The target is a DUF1870 family protein from Enterobacteriaceae.

Target sequence: MNALELQAIRHIFAMTVEESARYIARDDNVVAWQQWEKGEREIPDDIVRICSEMKAKRKLRINAIIDKIKGVLEILCHSSNI

Starting antibody Fv, numbered sequentially along each chain: VH: EVQLVESGGGLVQPGGSLRLSCAASGFTIINAYIHWVRQAPGKGLEWVGWISTRRGDKDYADSVKGRFTISADTSKNTAYLQMNSLRAEDTAVYYCARISNYTAYWGQGTLVTVSS VL: DIQMTQSPSSLSASVGDRVTITCRASQDIDDLLAWYQQKPGKAPKLLIYSADDLGSGVPSRFSGSGSGTDFTLTISSLQPEDFATYYCQQNFDARYTFGQGTKVEIK

Predicted structure:
């Protein structure tokens, strides 16, 4: 995970740097998080793992919602043909 | 350059104990998940456990839980695997590794033989 | 824990052949899968990360594909130095699990 990918994940989850330092890193260290996003320090393995897991779980939830939407549209199409 | 070097392997009797060391260089273990992975002779890879000193977390495979303890000394940049109540099925080459989603650095391995 | 099932367990092929190894996860792991090569007496070497990204210094004849539960490692033109055992590993859960391995032998 590079600095741009870390920033992109934070933006996808609509989190501020302060919120990410508090809830993801659990250290309230805004300066450290800014340094990771600027590429000035190596991103620790735990931050990489947590952010990668968040991204993967979000994708799974979106796919489940899409499948439900497709199922509803199929039902509505059959009902309109009655 | 990233290196991990295991040491402390050898021959031990069943029920015995052994401590393995994993000396890291080229990175600080504070920033890493350090994993232990073992491979019995002629068999596949089996994950043993991991430690994160940054979060203060560790986890173990069910096959070793309660018998093995992973620890770290950040001042020496070294991780440890304490193995107690050893069994014949614990005979393996033991690797320490830094594994992320993007990279994997492995030590050379150290052989542990548990035999009468 | 997430089970990883590799197929086949072994194969023999000639130099220049296209070789395909498959790996199936017991649950959706997105693209969080790695492939390793291991030669006798050596530590595993990372070939592919994130399902399809080539590891550092890995020849371009190696490629990976898949996402979700089904993954493939391909060697487009088998070379004598590719005699090894290959493992898949899931990176979705920190409780890592490996496939049982696929031994590739050169005819």
């Amino acid at each position: 995970m590079n600095a741009l990918e870390l920033q992109a994940i934070r933006h996808i989850f609509a989190m501020t740097v302060e919120e990410s330092a508090r809830y993801i890193a659990r250290d309230d260290n805004v300066v450290a998080w800014q340094q990771w996003e600027k590429g000035e320090r190596e991103i620790p393995d735990d931050i990489v793992r947590i952010c990668s897991e968040m991204k993967a779980k979000r994708k799974l939830r979106i796919n489940a919602i899409i499948d439900k939407i497709k199922g509803v549209l199929e039902i509505l199409c059959h009902s309109s043909n009655i | 350059e990233v290196q991990l070097v295991e040491s402390g392997g050898g021959l031990v009797q069943p029920g015995g104990s052994l401590r393995l060391s994993c000396a890291a260089s080229g990175f600080t273990i504070i920033n890493a998940y350090i994993h232990w992975v073992r491979q019995a002779p002629g068999k596949g890879l089996e994950w043993v456990g991991w430690i994160s000193t940054r979060r203060g977390d560790k986890d173990y495979a069910d096959s070793v839980k309660g018998r093995f303890t992973i620890s770290a000394d950040t001042s020496k940049n070294t991780a440890y695997l304490q193995m107690n109540s050893l069994r014949a099925e614990d005979t393996a080459v033991y690797y320490c590794a830094r594994i992320s989603n993007y990279t994997a650095y492995w030590g050379q391995g150290t052989l542990v033989t548990v035999s009468s | 824990d997430i089970q990883m099932t590799q197929s086949p367990s072994s194969l023999s092929a000639s130099v220049g052949d296209r070789v395909t190894i498959t790996c199936r996860a017991s649950q959706d792991i997105d693209d969080l899968l790695a492939w390793y090569q291991q030669k006798p007496g050596k530590a595993p070497k990372l070939l592919i990360y994130s399902a399809d990204d080539l590891g550092s210094g890995v020849p371009s004849r190696f490629s990976g594909s898949g996402s979700g539960t089904d993954f493939t490692l391909t060697i487009s033109s088998l070379q004598p130095e590719d005699f090894a055992t290959y493992y898949c590993q899931q990176n979705f859960d920190a409780r890592y699990t490996f496939g049982q391995g696929t031994k590739v032998e050169i005819k």

Every structure and every effect on binding described here comes from computational prediction, not from a laboratory experiment.

We begin with heavy-chain A32S. Ala32, in CDR-H1, only grazes the target's Asp45. The modelled interaction gets weaker. Serine makes the same glancing contact, so the contacts don't explain the loss, and we keep the starting sequence as the working design.

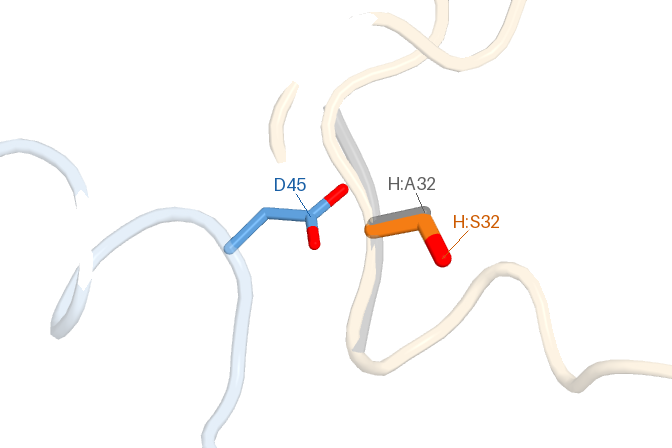
Heavy-chain A32S beside target Asp45, with the old side chain gray, the new one orange and the target's residues blue. Dashes in these pictures mark polar contacts in a single prediction; some don't hold up in repeat predictions, and the text doesn't count them.

Next comes heavy-chain R55E+I99P. Arg55, in CDR-H2, forms a salt bridge with target Asp46, hydrogen-bonds to the backbone of Ile24 and rests against Ile50, though it lies near the similarly charged Arg26. Ile99 merely brushes Asp45. The pair is predicted to weaken binding greatly, and no reliable binding arrangement emerges. Glutamate probably repels Asp46, but proline could also distort CDR-H3, so we cannot divide the blame.

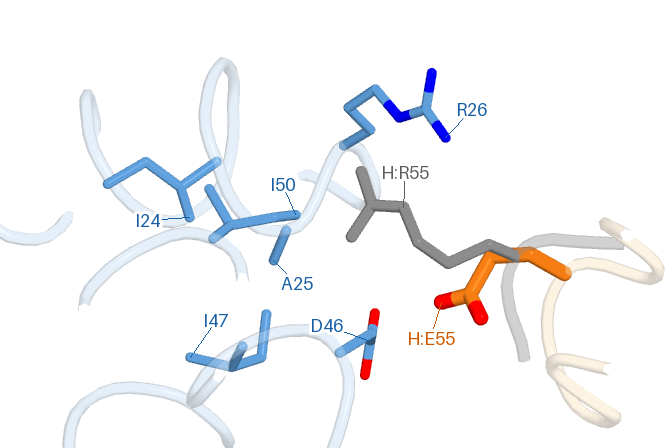
Heavy-chain R55E, overlaid on the working design's pose, with target Ile24, Arg26, Asp46 and Ile50.

Now take heavy-chain K58T. Lys58 sits in CDR-H2 and has no lasting contact with the target. This variant ranks better and becomes the working design. Thr58 doesn't reach the target either, so any benefit is presumably indirect, perhaps through loop shape or overall charge.

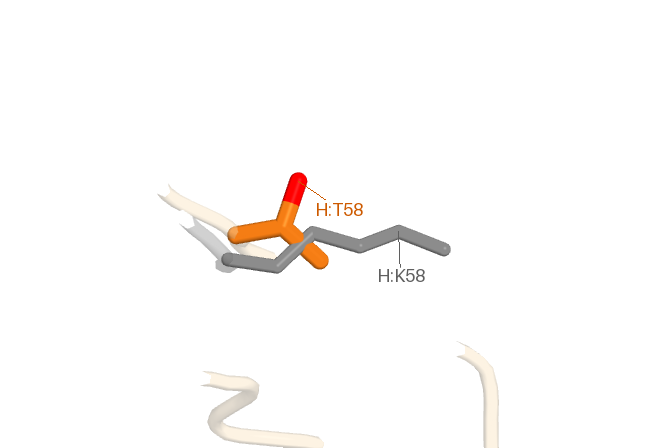
Heavy-chain K58T, with no target residue near enough to draw.

The next step combines heavy-chain R55A+R98P+Y102I with light-chain D28S. Arg55 pairs with target Asp46, while in CDR-H3, Arg98 pairs with Glu42 and Asp45, and Tyr102 lies against Met1 and Val48. Light-chain Asp28 touches Leu60. The result is expected to be a far weaker binder, and its position on the target is uncertain. Taking arginines away from an acidic surface is a plausible cause, though no mutation is isolated.

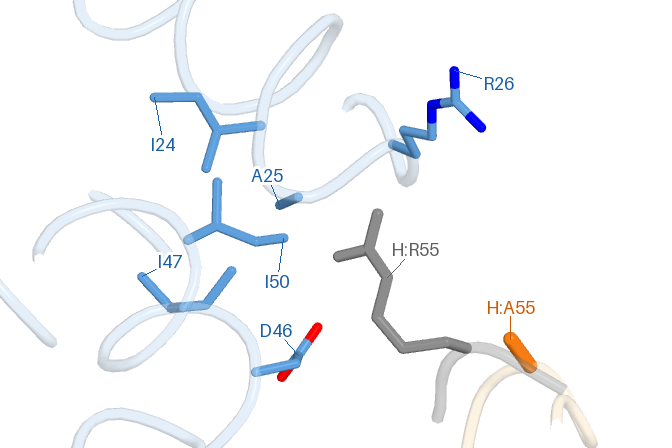
Heavy-chain R55A, overlaid on the working design's pose, near target Ile24, Asp46 and Ile50.

What about heavy-chain A32K+R54I? Ala32 is at the edge of target Asp45, and Arg54, in CDR-H2, forms salt bridges with Asp27 and Asp46 while leaning on Pro44. The change is predicted to destabilize the complex severely, leaving no dependable pose. Isoleucine cannot replace those charge pairs, and lysine may be too large for alanine's place.

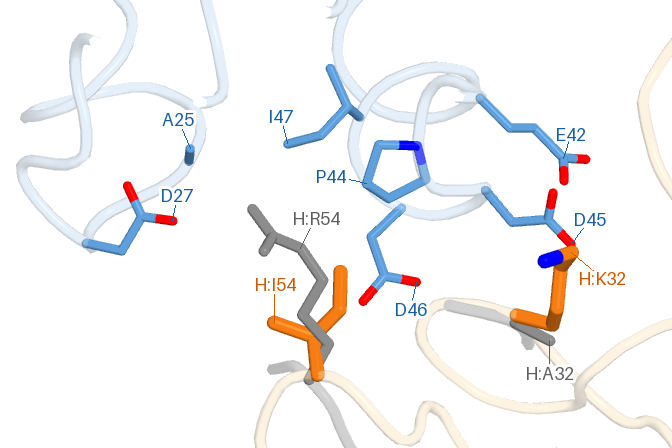
Heavy-chain R54I+A32K among target Asp27, Pro44, Asp45 and Asp46.

We turn to heavy-chain N101P. Asn101, in CDR-H3, hydrogen-bonds to the target's Ser52. The variant ranks worse. Proline settles against target Val48, and light-chain Asn91 and Tyr96 pick up hydrogen bonds to target Arg49. Apparently these don't make up for the lost bond to Ser52, or for the constraint proline puts on the loop.

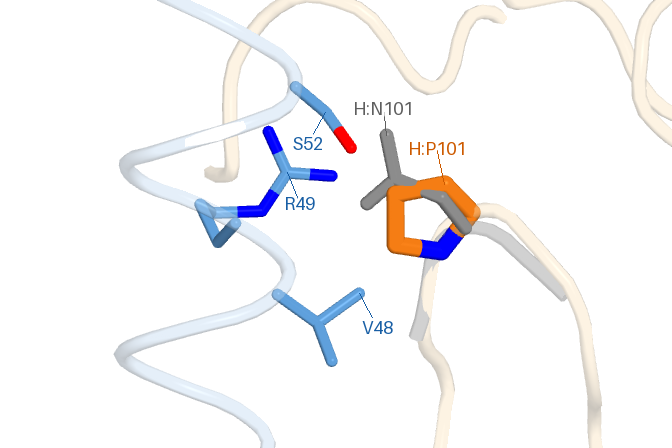
Heavy-chain N101P with target Val48, Arg49 and Ser52.

Then we have heavy-chain R54K with light-chain D28N. Arg54 spans target Asp27 and Asp46, and Asp28, in CDR-L1, contacts Leu60. The modelled interaction gets much weaker, with no trustworthy placement of the antibody. Lysine keeps the charge, so this may mean the site needs arginine's broad, flat guanidinium group, which can engage carboxylates in different directions. The light-chain mutation could contribute too.

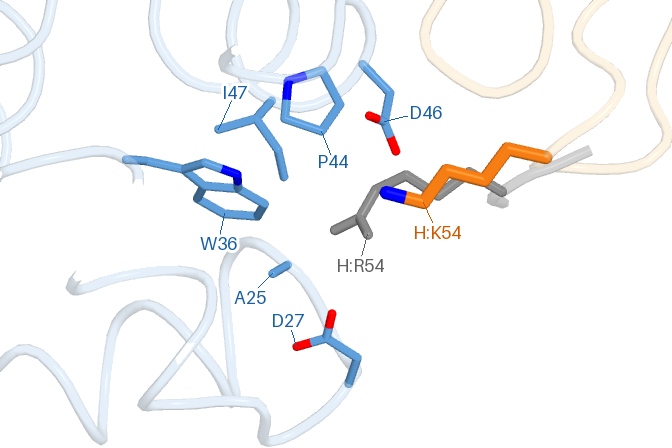
Heavy-chain R54K near target Asp27, Pro44 and Asp46.

Consider heavy-chain N31R+Y33N+R98Y with light-chain F92R. Asn31 lies on target Pro44 and shares a backbone hydrogen bond with Asp45. Tyr33 hydrogen-bonds to Asp45 and Arg49 and touches Asp46, and Arg98 pairs with Glu42 and Asp45. Light-chain Phe92 covers Ala56, Lys57 and Leu60. This combination ranks far worse, and the prediction finds no convincing complex. Arg98's salt bridges cannot survive, and arginine seems ill suited to a greasy patch beside Lys57, but any of these mutations could be responsible.

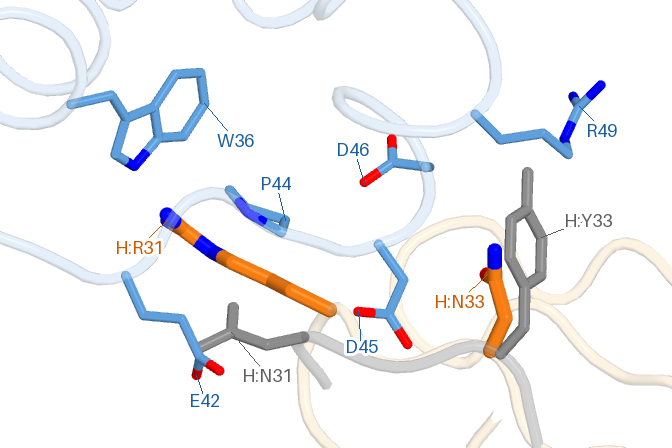
Heavy-chain N31R+Y33N, overlaid on the working design's pose, with target Pro44, Asp45, Asp46 and Arg49.

Our next step is heavy-chain Y33D+I99L. Tyr33 lies across target Asp45, Asp46 and Arg49, bonding to Asp45 through its backbone, while Ile99 hardly reaches Asp45. Together, the mutations are predicted to strengthen binding, and both enter the working design. Asp33 keeps the backbone bond and forms a salt bridge with Arg49; Leu99 stays marginal. Heavy-chain Trp50 now rests on Arg49, and Arg54 bonds to the backbone of target Ala25. The new charge pair is the likeliest explanation, although it isn't tested alone.

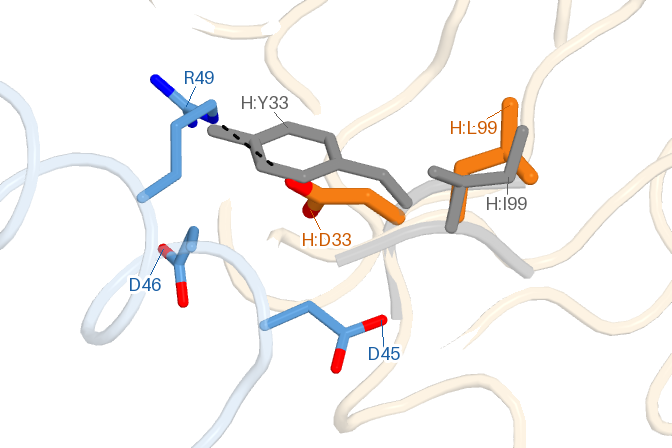
Heavy-chain Y33D+I99L with target Asp45, Asp46 and Arg49.

From there we try heavy-chain D33R+T53V+D57E with light-chain F92L. Asp33 pairs with target Arg49, Thr53 and Asp57 have no persistent partners, and light-chain Phe92 sits on Ala56 and Leu60. We get what is expected to be a much weaker binder, without a well-defined pose. Putting arginine opposite Arg49 would turn attraction into repulsion, which makes it the leading suspect among these mutations.

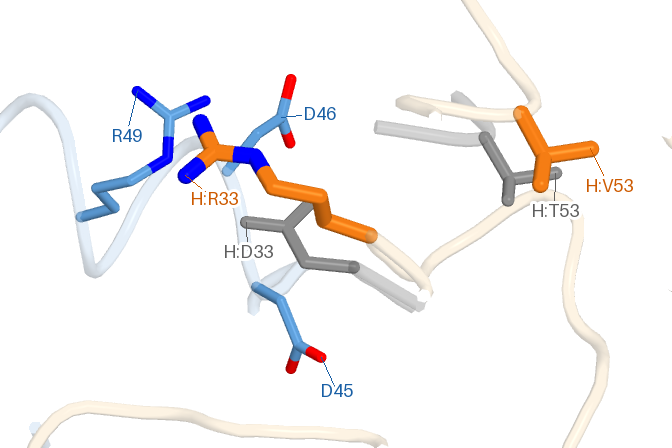
Heavy-chain D33R+T53V, overlaid on the working design's pose, near target Asp45, Asp46 and Arg49.

Over in CDR-L3, we make light-chain D93E+Y96W. Neither Asp93 nor Tyr96 consistently touches the target. The ranking is essentially unchanged, so the working design stands. The replacements also stay out of contact, but CDR-H3 changes its contacts. Heavy-chain Asn101 and Tyr102 now bond to the backbone of target Met1, while Asn101 lets go of Ser52 and Tyr102 loses its packing on Met1 and Val48. The gains and losses seem to cancel.

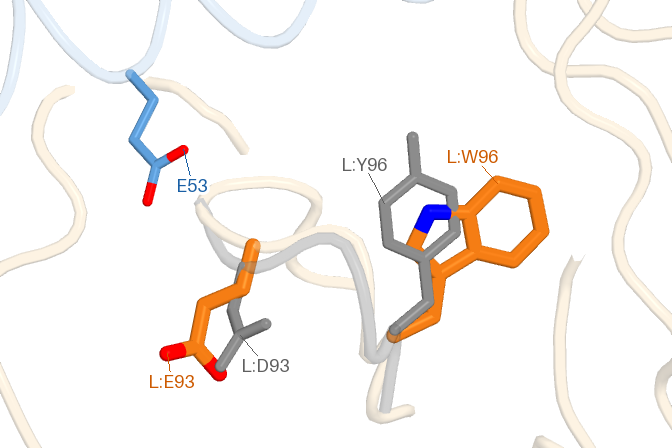
Light-chain D93E+Y96W near target Glu53.

Now we join heavy-chain R98K+Y102L to light-chain D30E+L32M. Arg98 bridges target Glu42 and Asp45, and Tyr102 covers Met1 and Val48. In CDR-L1, Asp30 pairs with Lys59 and touches Ala56, while Leu32 skims Ser52 and Ala56. These mutations are predicted to destabilize the complex. Leu102 preserves tyrosine's contacts, Glu30 keeps the salt bridge, and both new light-chain residues pack more extensively. But Lys98 holds only Asp45, and heavy-chain Arg55 ends up near target Arg49. Losing Glu42 and adding that repulsion may outweigh the extra packing.

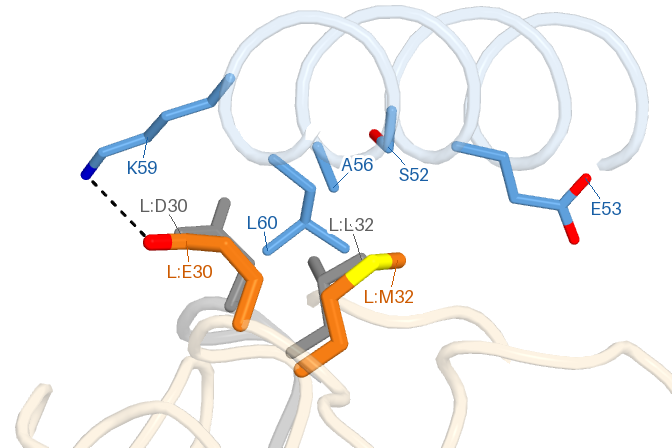
Light-chain D30E+L32M with target Ser52, Ala56, Lys59 and Leu60.

Next is heavy-chain S100T+T103L with light-chain D28L+F92L. Ser100 only just meets target Asp45, and Thr103 has no regular contact. Light-chain Asp28 touches Leu60, and Phe92 touches Ala56 and Leu60. The modelled interaction gets stronger, and we carry the whole set forward. Thr100 now presses on Asp45, Leu28 lies against Leu60, and Leu92 contacts Lys57; Leu103 remains clear of the target. Light-chain Asp30 and Leu32 also settle more closely onto the helix bearing Ala56, Lys59 and Leu60. A better hydrophobic fit is a reasonable reading, though the credit belongs to the set.

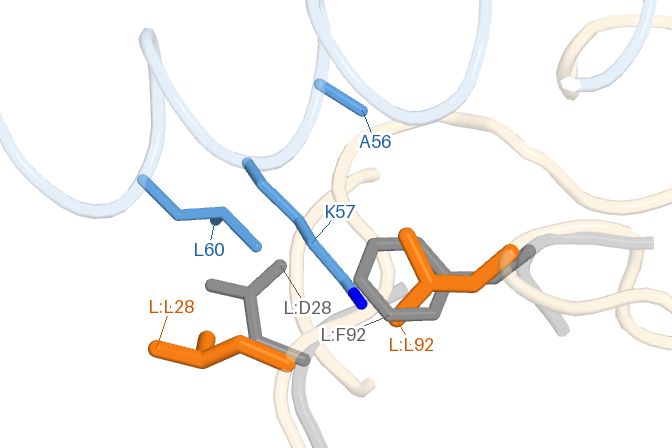
Light-chain F92L+D28L facing target Ala56, Lys57 and Leu60.

Back in CDR-H2, we look at heavy-chain S52T. This serine makes only faint contact with target Asp46 and Arg49. Predicted binding stays about level, and we keep serine. Threonine does pack against Asp46, but heavy-chain Asp33 now sits close to that same acid, so repulsion may offset the gain.

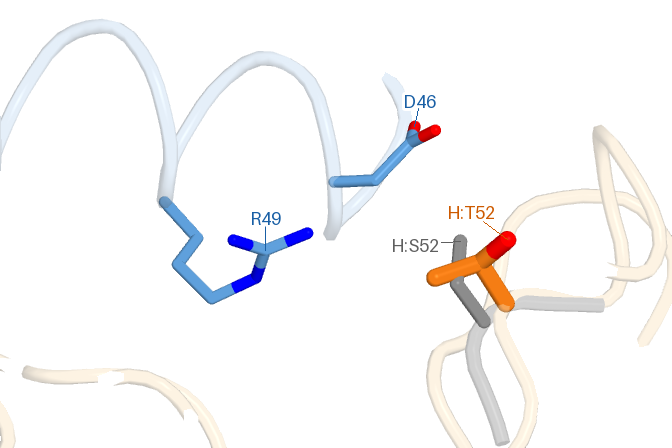
Heavy-chain S52T beside target Asp46 and Arg49.

Another step brings heavy-chain D33E+S52G+R55G+Y102Q. Asp33 pairs with target Arg49, Ser52 grazes Asp46 and Arg49, Arg55 holds Asp46 and the Ile24 backbone, and Tyr102 lies on Met1 and Val48. The variant ranks much worse, and no binding mode can be assigned with confidence. Glycine gives up all of Arg55's side-chain interactions and may loosen the loop, although the other mutations could matter as well.

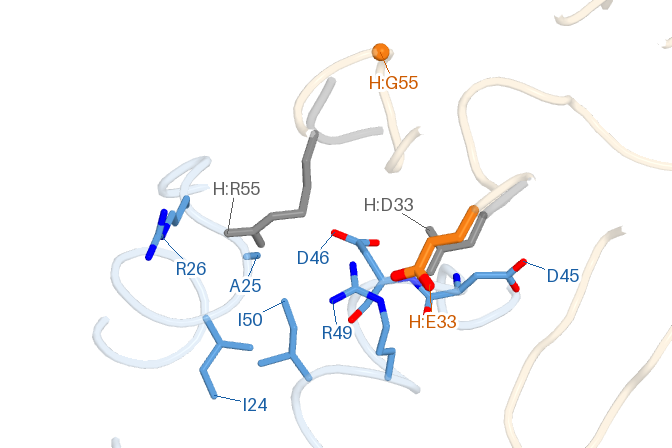
Heavy-chain R55G+D33E, overlaid on the working design's pose, with target Ile24, Asp45, Asp46 and Arg49.

Here is heavy-chain R55Q with light-chain L28T. Arg55 pairs with target Asp46, bonds to Ile24 and lies along Arg26 and Ile50, while Leu28 meets Leu60. This is predicted to weaken binding. Gln55 reaches the backbone of Ala25 but makes no salt bridge. Thr28 still touches Leu60, though light-chain Asp30 no longer does. The lost charge pair and looser packing could each play a part.

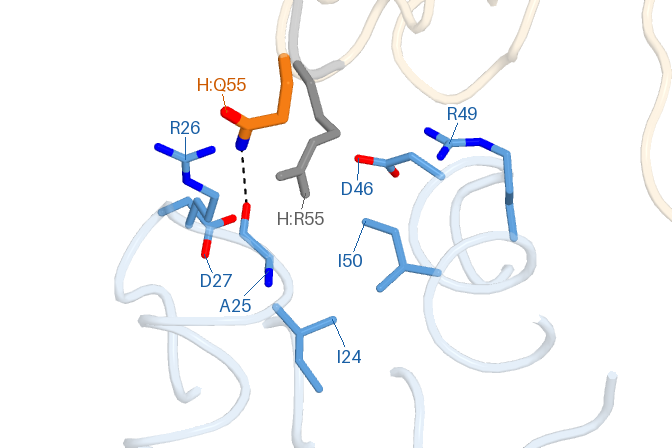
Heavy-chain R55Q near target Ile24, Ala25, Arg26 and Asp46.

We move to light-chain N91S. In the working design, Asn91 of CDR-L3 has no sustained contact with the target. The variant ranks about the same and is not adopted. Serine finds no partner either, suggesting that this side chain contributes little here.

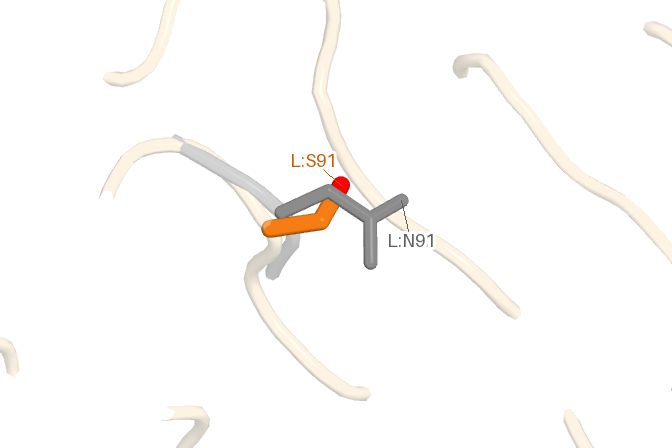
Light-chain N91S, with no target residue close enough to show.

Now consider heavy-chain R55Y, which replaces the arginine that touches target Ile24, Arg26, Asp46 and Ile50. This design is expected to be a weaker binder. Tyrosine rests on Arg26 and hydrogen-bonds to the backbone of Ala25, Arg26 and Asp27, but the Asp46 salt bridge and Ile50 packing disappear. Heavy-chain Arg54 also stops packing on Ala25, and light-chain Ala94 on Arg49. Because this mutation is made alone, it is our clearest sign that neutral hydrogen bonds don't substitute for what arginine provides here.

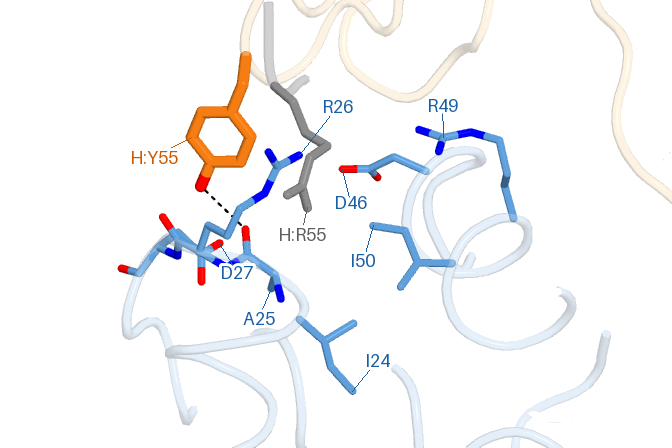
Heavy-chain R55Y with target Ala25, Arg26, Asp27, Asp46 and Ile50.

The best design overall therefore carries heavy-chain Y33D+K58T+I99L+S100T+T103L and light-chain D28L+F92L. It ranks far better than the starting antibody, although confidence in its predicted interface is only moderate.

Final sequence: VH: EVQLVESGGGLVQPGGSLRLSCAASGFTIINADIHWVRQAPGKGLEWVGWISTRRGDTDYADSVKGRFTISADTSKNTAYLQMNSLRAEDTAVYYCARLTNYLAYWGQGTLVTVSS VL: DIQMTQSPSSLSASVGDRVTITCRASQLIDDLLAWYQQKPGKAPKLLIYSADDLGSGVPSRFSGSGSGTDFTLTISSLQPEDFATYYCQQNLDARYTFGQGTKVEIK

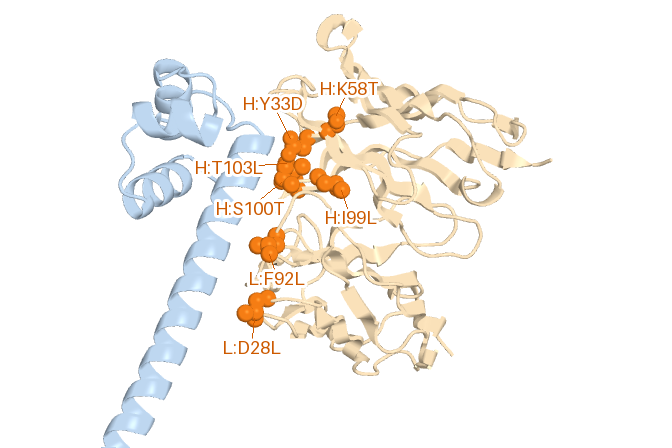
The whole final complex, with the target pale blue, the binder pale orange and the side chains that differ from the start as orange spheres.

So what does this target want? Above all, the predictions favor matching its charges. Its acidic residues are met by heavy-chain arginines: Arg54 for Asp27 and Asp46, Arg55 for Asp46, and Arg98 for Glu42 and Asp45. Every variant replacing one of these ranks worse, even with lysine, though only Arg55 is tested alone. The target's basic residues are met by acids, with heavy-chain Asp33 facing Arg49 and light-chain Asp30 facing Lys59.

Around those pairs, the modelled interface favors backbone bonds from heavy-chain Asn31 and Asp33 to Asp45, with a small alanine between them and Thr100 packed nearby. It favors a hydrogen-bonding side chain at heavy-chain 101 for target Ser52, and a bulky hydrophobic one at 102 for Met1 and Val48. Heavy-chain Trp50 and light-chain Ala94 flank Arg49, while leucines at light-chain 28, 32 and 92 suit the helical surface of Ala56, Lys57 and Leu60.

The predictions argue against removing those arginines, reversing the charge at heavy-chain 33 or 55, and putting proline in the CDR-H3 positions tried. They also give little reason to chase extra contacts at the expense of a salt bridge.